The target is shikimate kinase from Paracoccus onubensis.

Target sequence: MKRHIVMIGMMGAGKTAVGSELARQLRVSFTDSDAEIETAAAMSVSEIFARDGEAFFRDRETQILARILQGRPGVVSTGGGAWMQAGNRELIAARGLSVWLKCDLVTLWQRVRQRSTRPLLRTADPKGTLARLIEQRYPTYAEADITFDANSNDSIETAARRLIAQIRREVPGLLEAK

Starting minibinder sequence: SIFEQILKMLDESEDFKLFFLLFFMDTDVDPNDPEKAIEYLKNNPEKLKEFMKGFDEFMRDDANQ

A model of the two together, with the target as the first chain:
């Protein structure tokens, strides 16, 4: 495999689940970039945010991505906001193939909502917030090298198999063992 | 404090705001009143722990775990 495969997309798209299965089928390493940030900081993402704020987290995120992408090619999962950072997009473009796991609103909403039977409060609109994020982010996600249909009808194994087939069609020779 | 940072992140991060709204769906607290939501977390340490862990999982984007 000649370049890193970097999974991007909204929260709920399945970047870690599909990415880890993709790495298994390709017999390459899998790296969760947020887990690497937590290891380097010796604290969780929420602790980093609470203690040092988002700007500090984003700066560490970029540093960790740079380190990962300098290593041997593998599959990398990113947090939902990572692709929105221009510095991260530049790093990924230099050393990896970006794969957008594209889901529709219905699929994302089913995955991110907790299993609650309680009616939403009239003034609370998390689905509307998700829809606004989709509208704001999808033009930027569309800049990815590969757009993959990641709706809920696929098993994780089937999704990874279909993604391998798509990468082989769209970027011939990338997945060759060398 | 962690509570001051939670209020700051509600203003600065749409991802955090979405998580905040989703978390309080299973409670009697109106999340559009952030002071009441903060008071709930202050009075329920186990819920604050769930909140922080839930945000970690949300930010790591591990849907379908």
């Amino acid at each position: 495999m000649k370049r890193h495969i970097v999974m991007i997309g909204m929260m709920g798209a399945g970047k870690t689940a599909v990415g880890s299965e993709l790495a298994r089928q390709l017999r390459v390493s899998f790296t969760d970039s947020d887990a690497e940030i937590e290891t380097a900081a010796a604290m969780s993402v929420s602790e980093i945010f609470a203690r040092d704020g988002e700007a500090f987290f984003r700066d560490r995120e970029t540093q960790i991505l740079a380190r990962i992408l300098q290593g041997r090619p593998g599959v990398v999962s990113t947090g939902g906001g990572a692709w929105m950072q221009a510095g991260n997009r530049e790093l990924i473009a230099a050393r990896g193939l970006s794969v957008w796991l594209k889901c529709d609103l219905v699929t994302l909403w089913q995955r991110v909502r907790q299993r609650s039977t309680r009616p939403l409060l009239r003034t609370a609109d998390p689905k509307g917030t998700l829809a606004r994020l989709i509208e704001q982010r999808y033009p930027t996600y569309a800049e990815a090298d590969i757009t993959f249909d990641a709706n809920s009808n696929d098993s994780i194994e089937t999704a990874a198999r279909r993604l391998i087939a798509q990468i082989r069609r769209e970027v011939p020779g990338l997945l060759e063992a060398k | 404090s962690i509570f001051e940072q939670i209020l700051k992140m509600l203003d600065e991060s749409e991802d955090f705001k979405l998580f905040f709204l989703l978390f309080f769906m299973d409670t009697d607290v109106d999340p559009n009143d952030p002071e009441k939501a903060i008071e709930y977390l202050k009075n329920n340490p186990e819920k604050l722990k769930e909140f922080m862990k839930g945000f970690d999982e949300f930010m790591r984007d591990d849907a379908n775990q």

Every structure and binding outcome here comes from computation, not experiment.

What does F55→M do in the binder's fourth helix?

Result: Predicted affinity is about the same, and the starting design is kept. Phenylalanine rests against target S46 and F49, whereas methionine retains only S46. Binder M52 also loses its hold on that serine, but new packing by binder M25 and R60 may compensate.

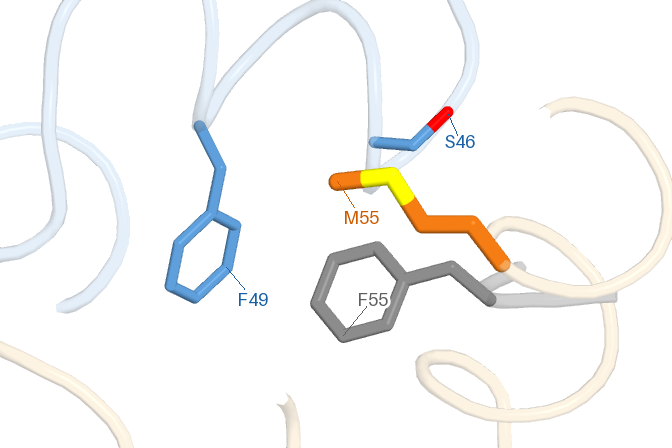
F55→M beside target S46 and F49, with the old side chain in gray, the new one in orange and target residues in blue. Only one of the repeated predictions is pictured each time, with dashes for its possible hydrogen bonds; only those that persist from model to model count as bonds in the text.

How does L22→I fare in the binder's second helix?

Result: The calculation favors it, and I22 is carried forward. Isoleucine keeps leucine's contacts with target W109 and V112 but gives up P126. Binder M25 picks up target P126 and S116, while binder F58 reaches target V112. Moving the side chain's branch point may let these hydrophobic groups fit together better.

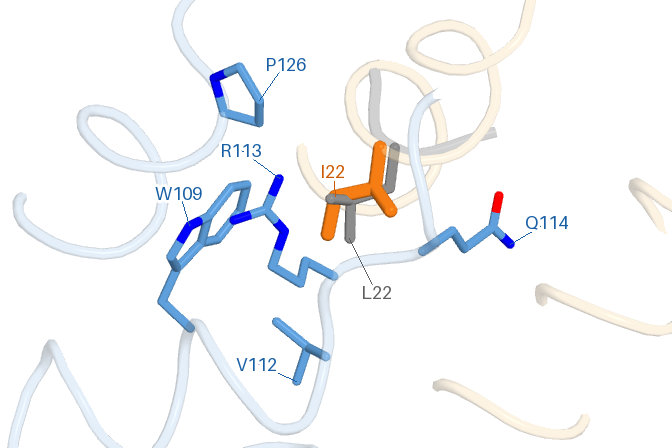
L22→I with target W109, V112 and P126.

What happens with L21→Y/R60→N, in the binder's second and fourth helices?

Result: Predicted affinity is lower than for the best design so far. Tyrosine lies against target P126 as leucine does. Asparagine, however, forfeits arginine's salt bridge to target E38, packing against A35 and backbone hydrogen bond to T16. Losing a long, positive side chain beside an acidic patch is the likelier cause, though neither replacement is tested alone.

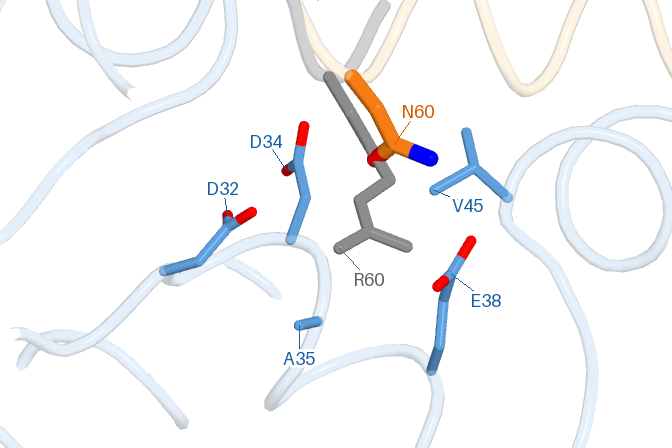
R60→N with target D32, D34, A35 and E38.

What about D15→Y/M25→G/D61→H, which alters the binder's second helix and two loop positions?

Result: This variant is disfavored by the calculation. Y15 trades a salt bridge with target R137 for added packing and a hydrogen bond to the target M11 backbone. G25 loses methionine's packing on target W109, S116, L120 and P126. Binder D61 pairs with target K15 and hydrogen bonds to the backbone of G12, G14 and K15, whereas histidine manages only a backbone link to G12. Such glycine-rich loops suit negative groups, so losing this aspartate may be costly, but all three replacements could contribute.

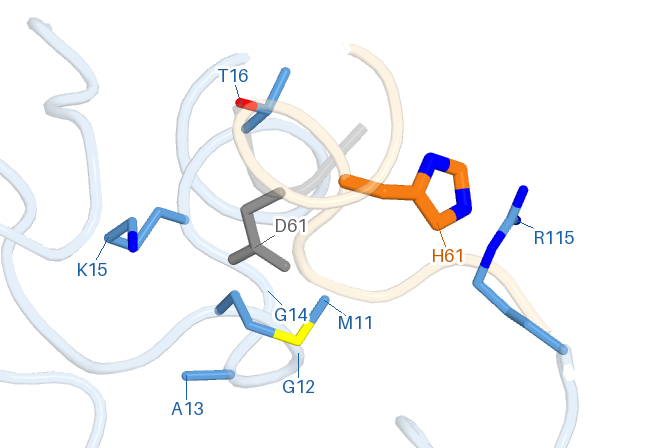
D61→H with target G12, A13, G14 and K15.

Does L18→F/D30→E, in the binder's second helix and the following loop, make a difference?

Result: It lowers predicted affinity. E30 preserves aspartate's hydrogen bond to target T123. F18 keeps leucine's partners, target P126, T129, L130 and L133, and adds W109 and V112. Meanwhile binder F58 loses target V112, and binder M25 and D61 also shed packing. The larger ring may gain its contacts at other residues' expense, although its effect is not isolated.

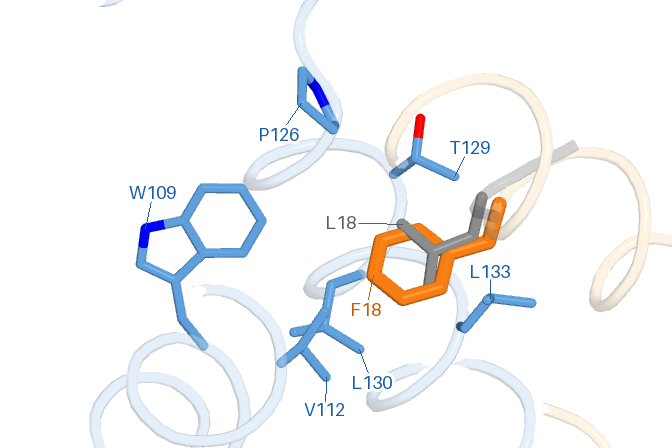
L18→F among target W109, V112, P126 and L133.

What comes of V29→I in the loop after the binder's second helix?

Result: Predicted affinity is essentially unchanged, and valine stays. Valine only grazes target L121, and isoleucine finds no lasting partner, so the extra carbon appears to have little to act on.

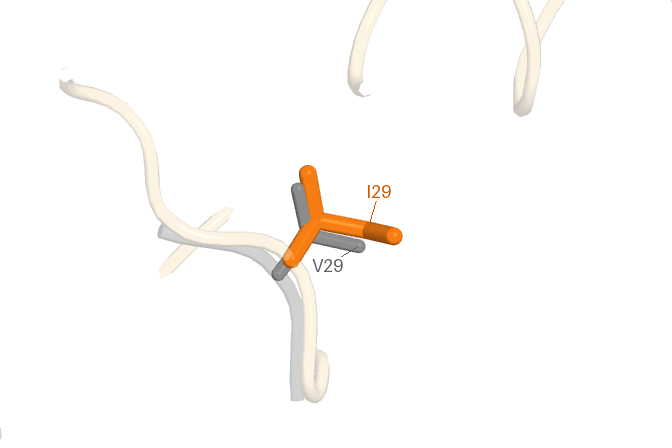
V29→I, with no target residue near enough to be drawn.

How does the binder's first helix respond to M9→L?

Result: Predicted affinity is higher, making this the best design so far. Methionine touches target F49 and E54, while leucine touches only F49. A less flexible side chain may be easier to settle against the ring, but the contacts alone do not explain the gain.

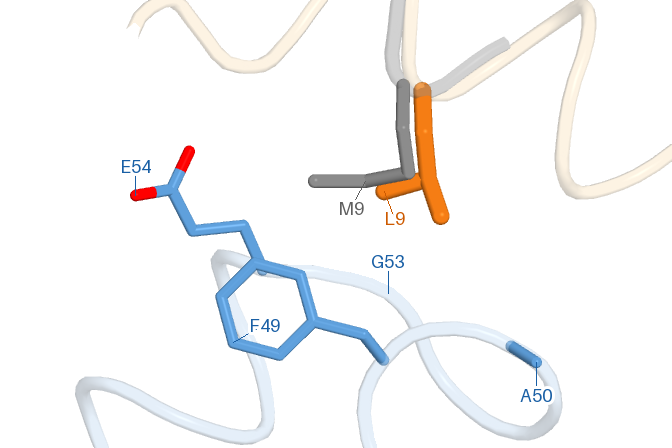
M9→L beside target F49 and E54.

What is the effect of S13→P/M59→F, in the binder's first loop and fourth helix?

Result: The calculation disfavors the pair. Proline cannot make serine's hydrogen bond to target E54. Phenylalanine keeps methionine's contact with target V45 and extends to D34, F49, F57, G79 and G80. Yet binder D15 loses its salt bridge to target R58, and binder D61 its hydrogen bond to target A13. These polar losses may outweigh the added packing, with either replacement possibly responsible.

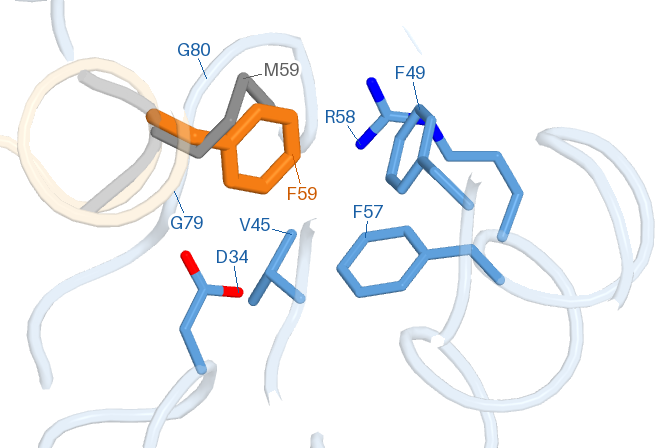
M59→F among target V45, F49, F57 and G80.

How does F16→P/D30→K, in the binder's second helix and the next loop, turn out?

Result: Predicted affinity is far lower. No reliable bound arrangement emerges, so new contacts cannot be read. Beforehand, F16 only brushes target F49, and D30 hydrogen bonds to target T123. Proline may disturb the helix, though the charge reversal at binder position 30 could also matter.

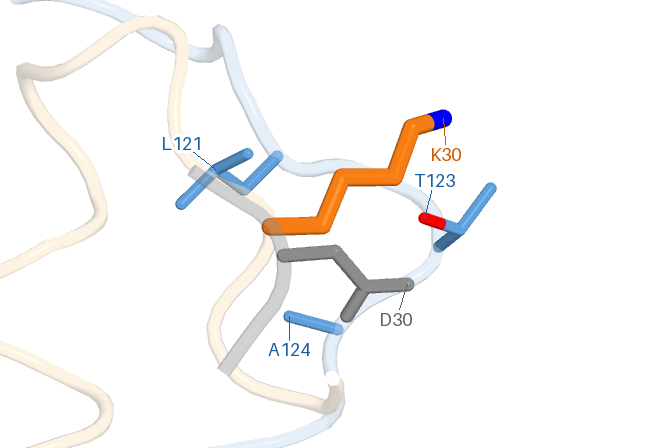
D30→K with target L121, T123 and A124.

What follows from D15→Y/D28→S, again in the binder's second helix and that loop?

Result: The variant is disfavored by the calculation. Tyrosine packs against target M11, G80 and R137 but lacks aspartate's salt bridges to R58 and R137. S28 likewise gives up a salt bridge to target R118. Both variants containing Y15 fall behind, suggesting that the target's arginines prefer an acidic partner, although other replacements accompany it each time.

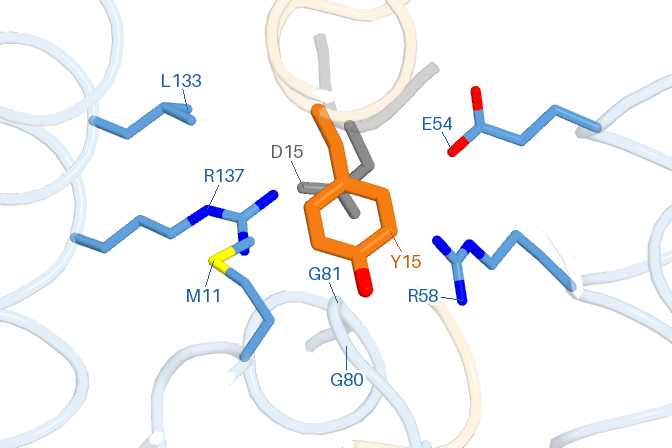
D15→Y with target M11, R58, G80 and R137.

What do the binder loop replacements D26→G/N32→D/A63→L do together?

Result: They raise predicted affinity, and all three are kept. G26 surrenders aspartate's packing on target S116 and backbone hydrogen bond to R118. D32 retains asparagine's hydrogen bond to target T123, adds one to the A124 backbone and packs against both residues. L63 reaches target V112, where alanine has no stable contact. Better anchoring and added hydrophobic contact may explain the gain, but the credit cannot be divided.

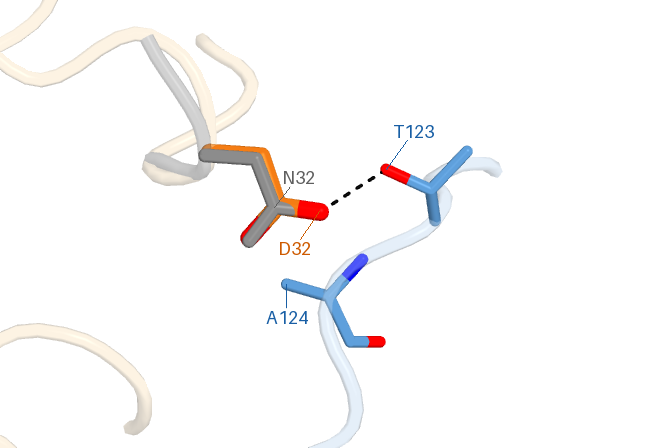
N32→D beside target T123 and A124.

How does M25→G/D62→E, also in the binder's loops, compare?

Result: Favored by the calculation, it becomes the best design so far. Glycine loses methionine's packing on target W109, L120 and P126, and E62 remains near the like charge of target D32. Binder R60 gains target A35, but the contacts offer no clear explanation. G25 also appears in an earlier, disfavored variant, so its value may depend on the residues around it.

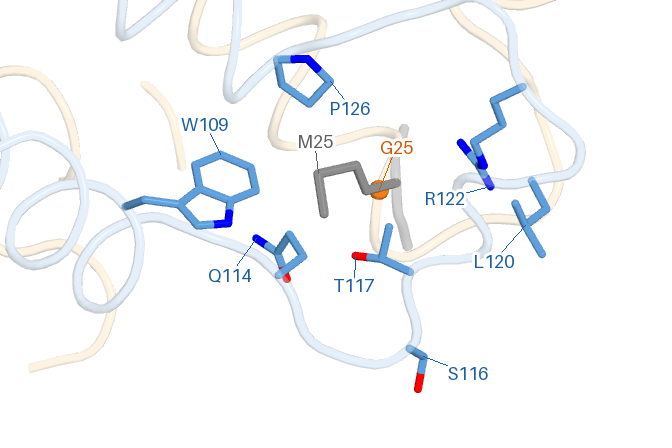
M25→G with target W109, L120, R122 and P126.

What does Q5→N/E12→Q do in the binder's first helix?

Result: Predicted affinity drops. N5 keeps glutamine's packing on target A50 and adds a hydrogen bond to its backbone, while binder position 12 hardly reaches target E54 in either form. Farther away, binder D30 loses a hydrogen bond to the target T123 backbone. The local contacts do not account for the decline.

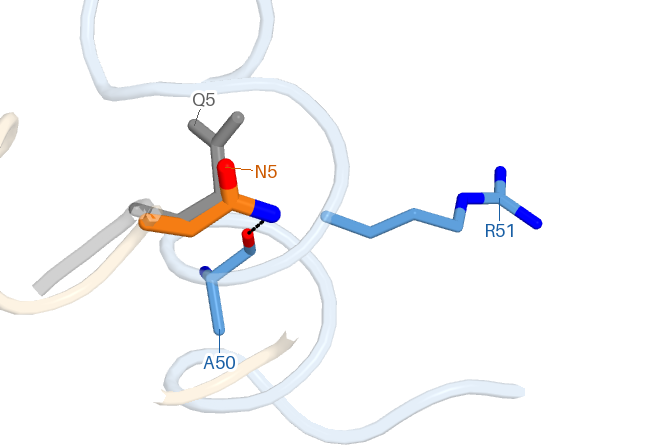
Q5→N beside target A50 and R51.

What happens when I22→P enters the binder's second helix?

Result: The calculation strongly disfavors it. Isoleucine sits against target W109 and V112, whereas the proline variant cannot be placed on the target with confidence. Proline lacks the backbone hydrogen that a helix uses for bonding, so it probably distorts this segment as well as removing a well-fitted side chain.

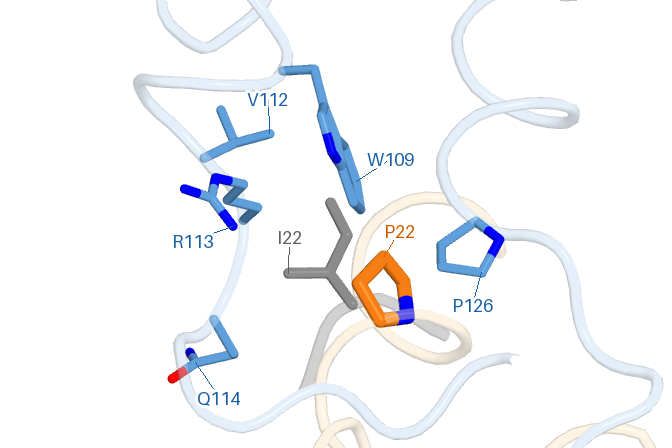
I22→P laid onto the earlier design's pose, with target W109 and V112.

How does L9→N/G25→D fare, in the binder's first helix and the loop after its second?

Result: Predicted affinity is higher, and both replacements are retained. N9 exchanges leucine's packing on target F49 for a hydrogen bond to that residue's backbone, while binder F16 now packs against it. Where glycine only skims the target, D25 touches target P126 and hydrogen bonds through its own backbone to target R115. These gains may outweigh binder D30's lost bonds to target T123, though neither replacement is isolated.

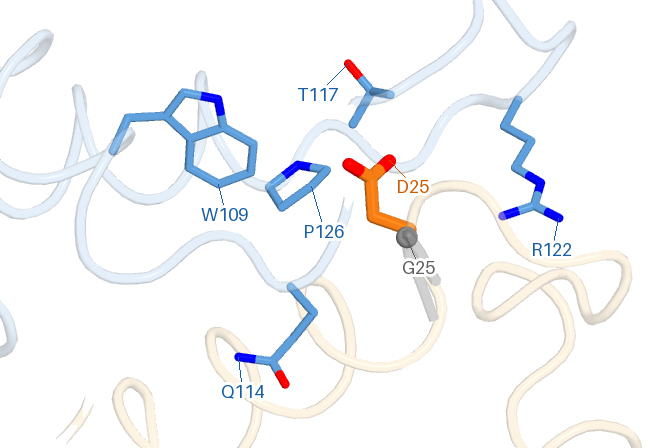
G25→D with target Q114, R122 and P126.

This last variant is the best overall, with far higher predicted affinity than the starting design. Relative to the start, it carries M9→N/L22→I/M25→D/D26→G/N32→D/D62→E/A63→L.

Final sequence: SIFEQILKNLDESEDFKLFFLIFFDGTDVDPDDPEKAIEYLKNNPEKLKEFMKGFDEFMRDELNQ

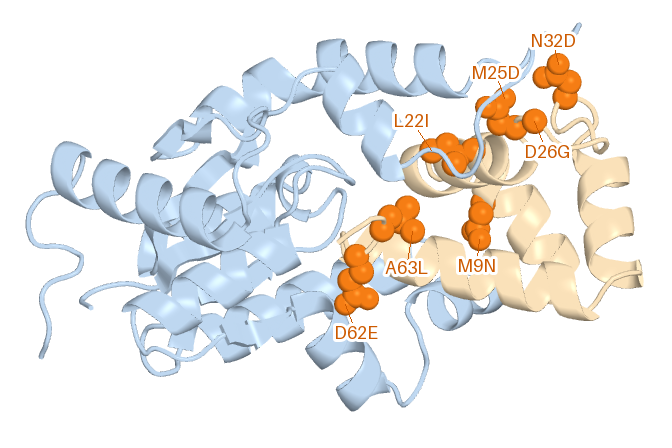
The whole final complex, with the target in pale blue, the binder in pale orange and side chains that differ from the start as orange spheres.

What does this target want from a binder?

The predictions favor aliphatic side chains along the binder's second helix: L18 and L21 near target P126 and T129, and I22 against target W109 and V112. In the fourth helix, hydrophobic F55 and M59 cover target F49, while binder F58 and nearby L63 meet target V112. Binder position 9 can engage target F49 through leucine's packing or, alongside binder D25, through asparagine's hydrogen bond.

Around this packing, the favored designs keep well-matched polar groups. Binder D15 faces target R58 and R137, binder D61 sits at target G12 to K15, and binder R60 pairs with target D32 and E38. Binder D56 hydrogen bonds to target S44 and S46, and the binder's own D32 to the backbone of target T123 and A124.

The predictions argue most strongly against proline in the second helix. More tentatively, since these replacements come in combinations, they disfavor removing the charges at binder positions 15, 60 and 61, or placing aromatic rings at 18 and 59, even where those rings touch more of the target.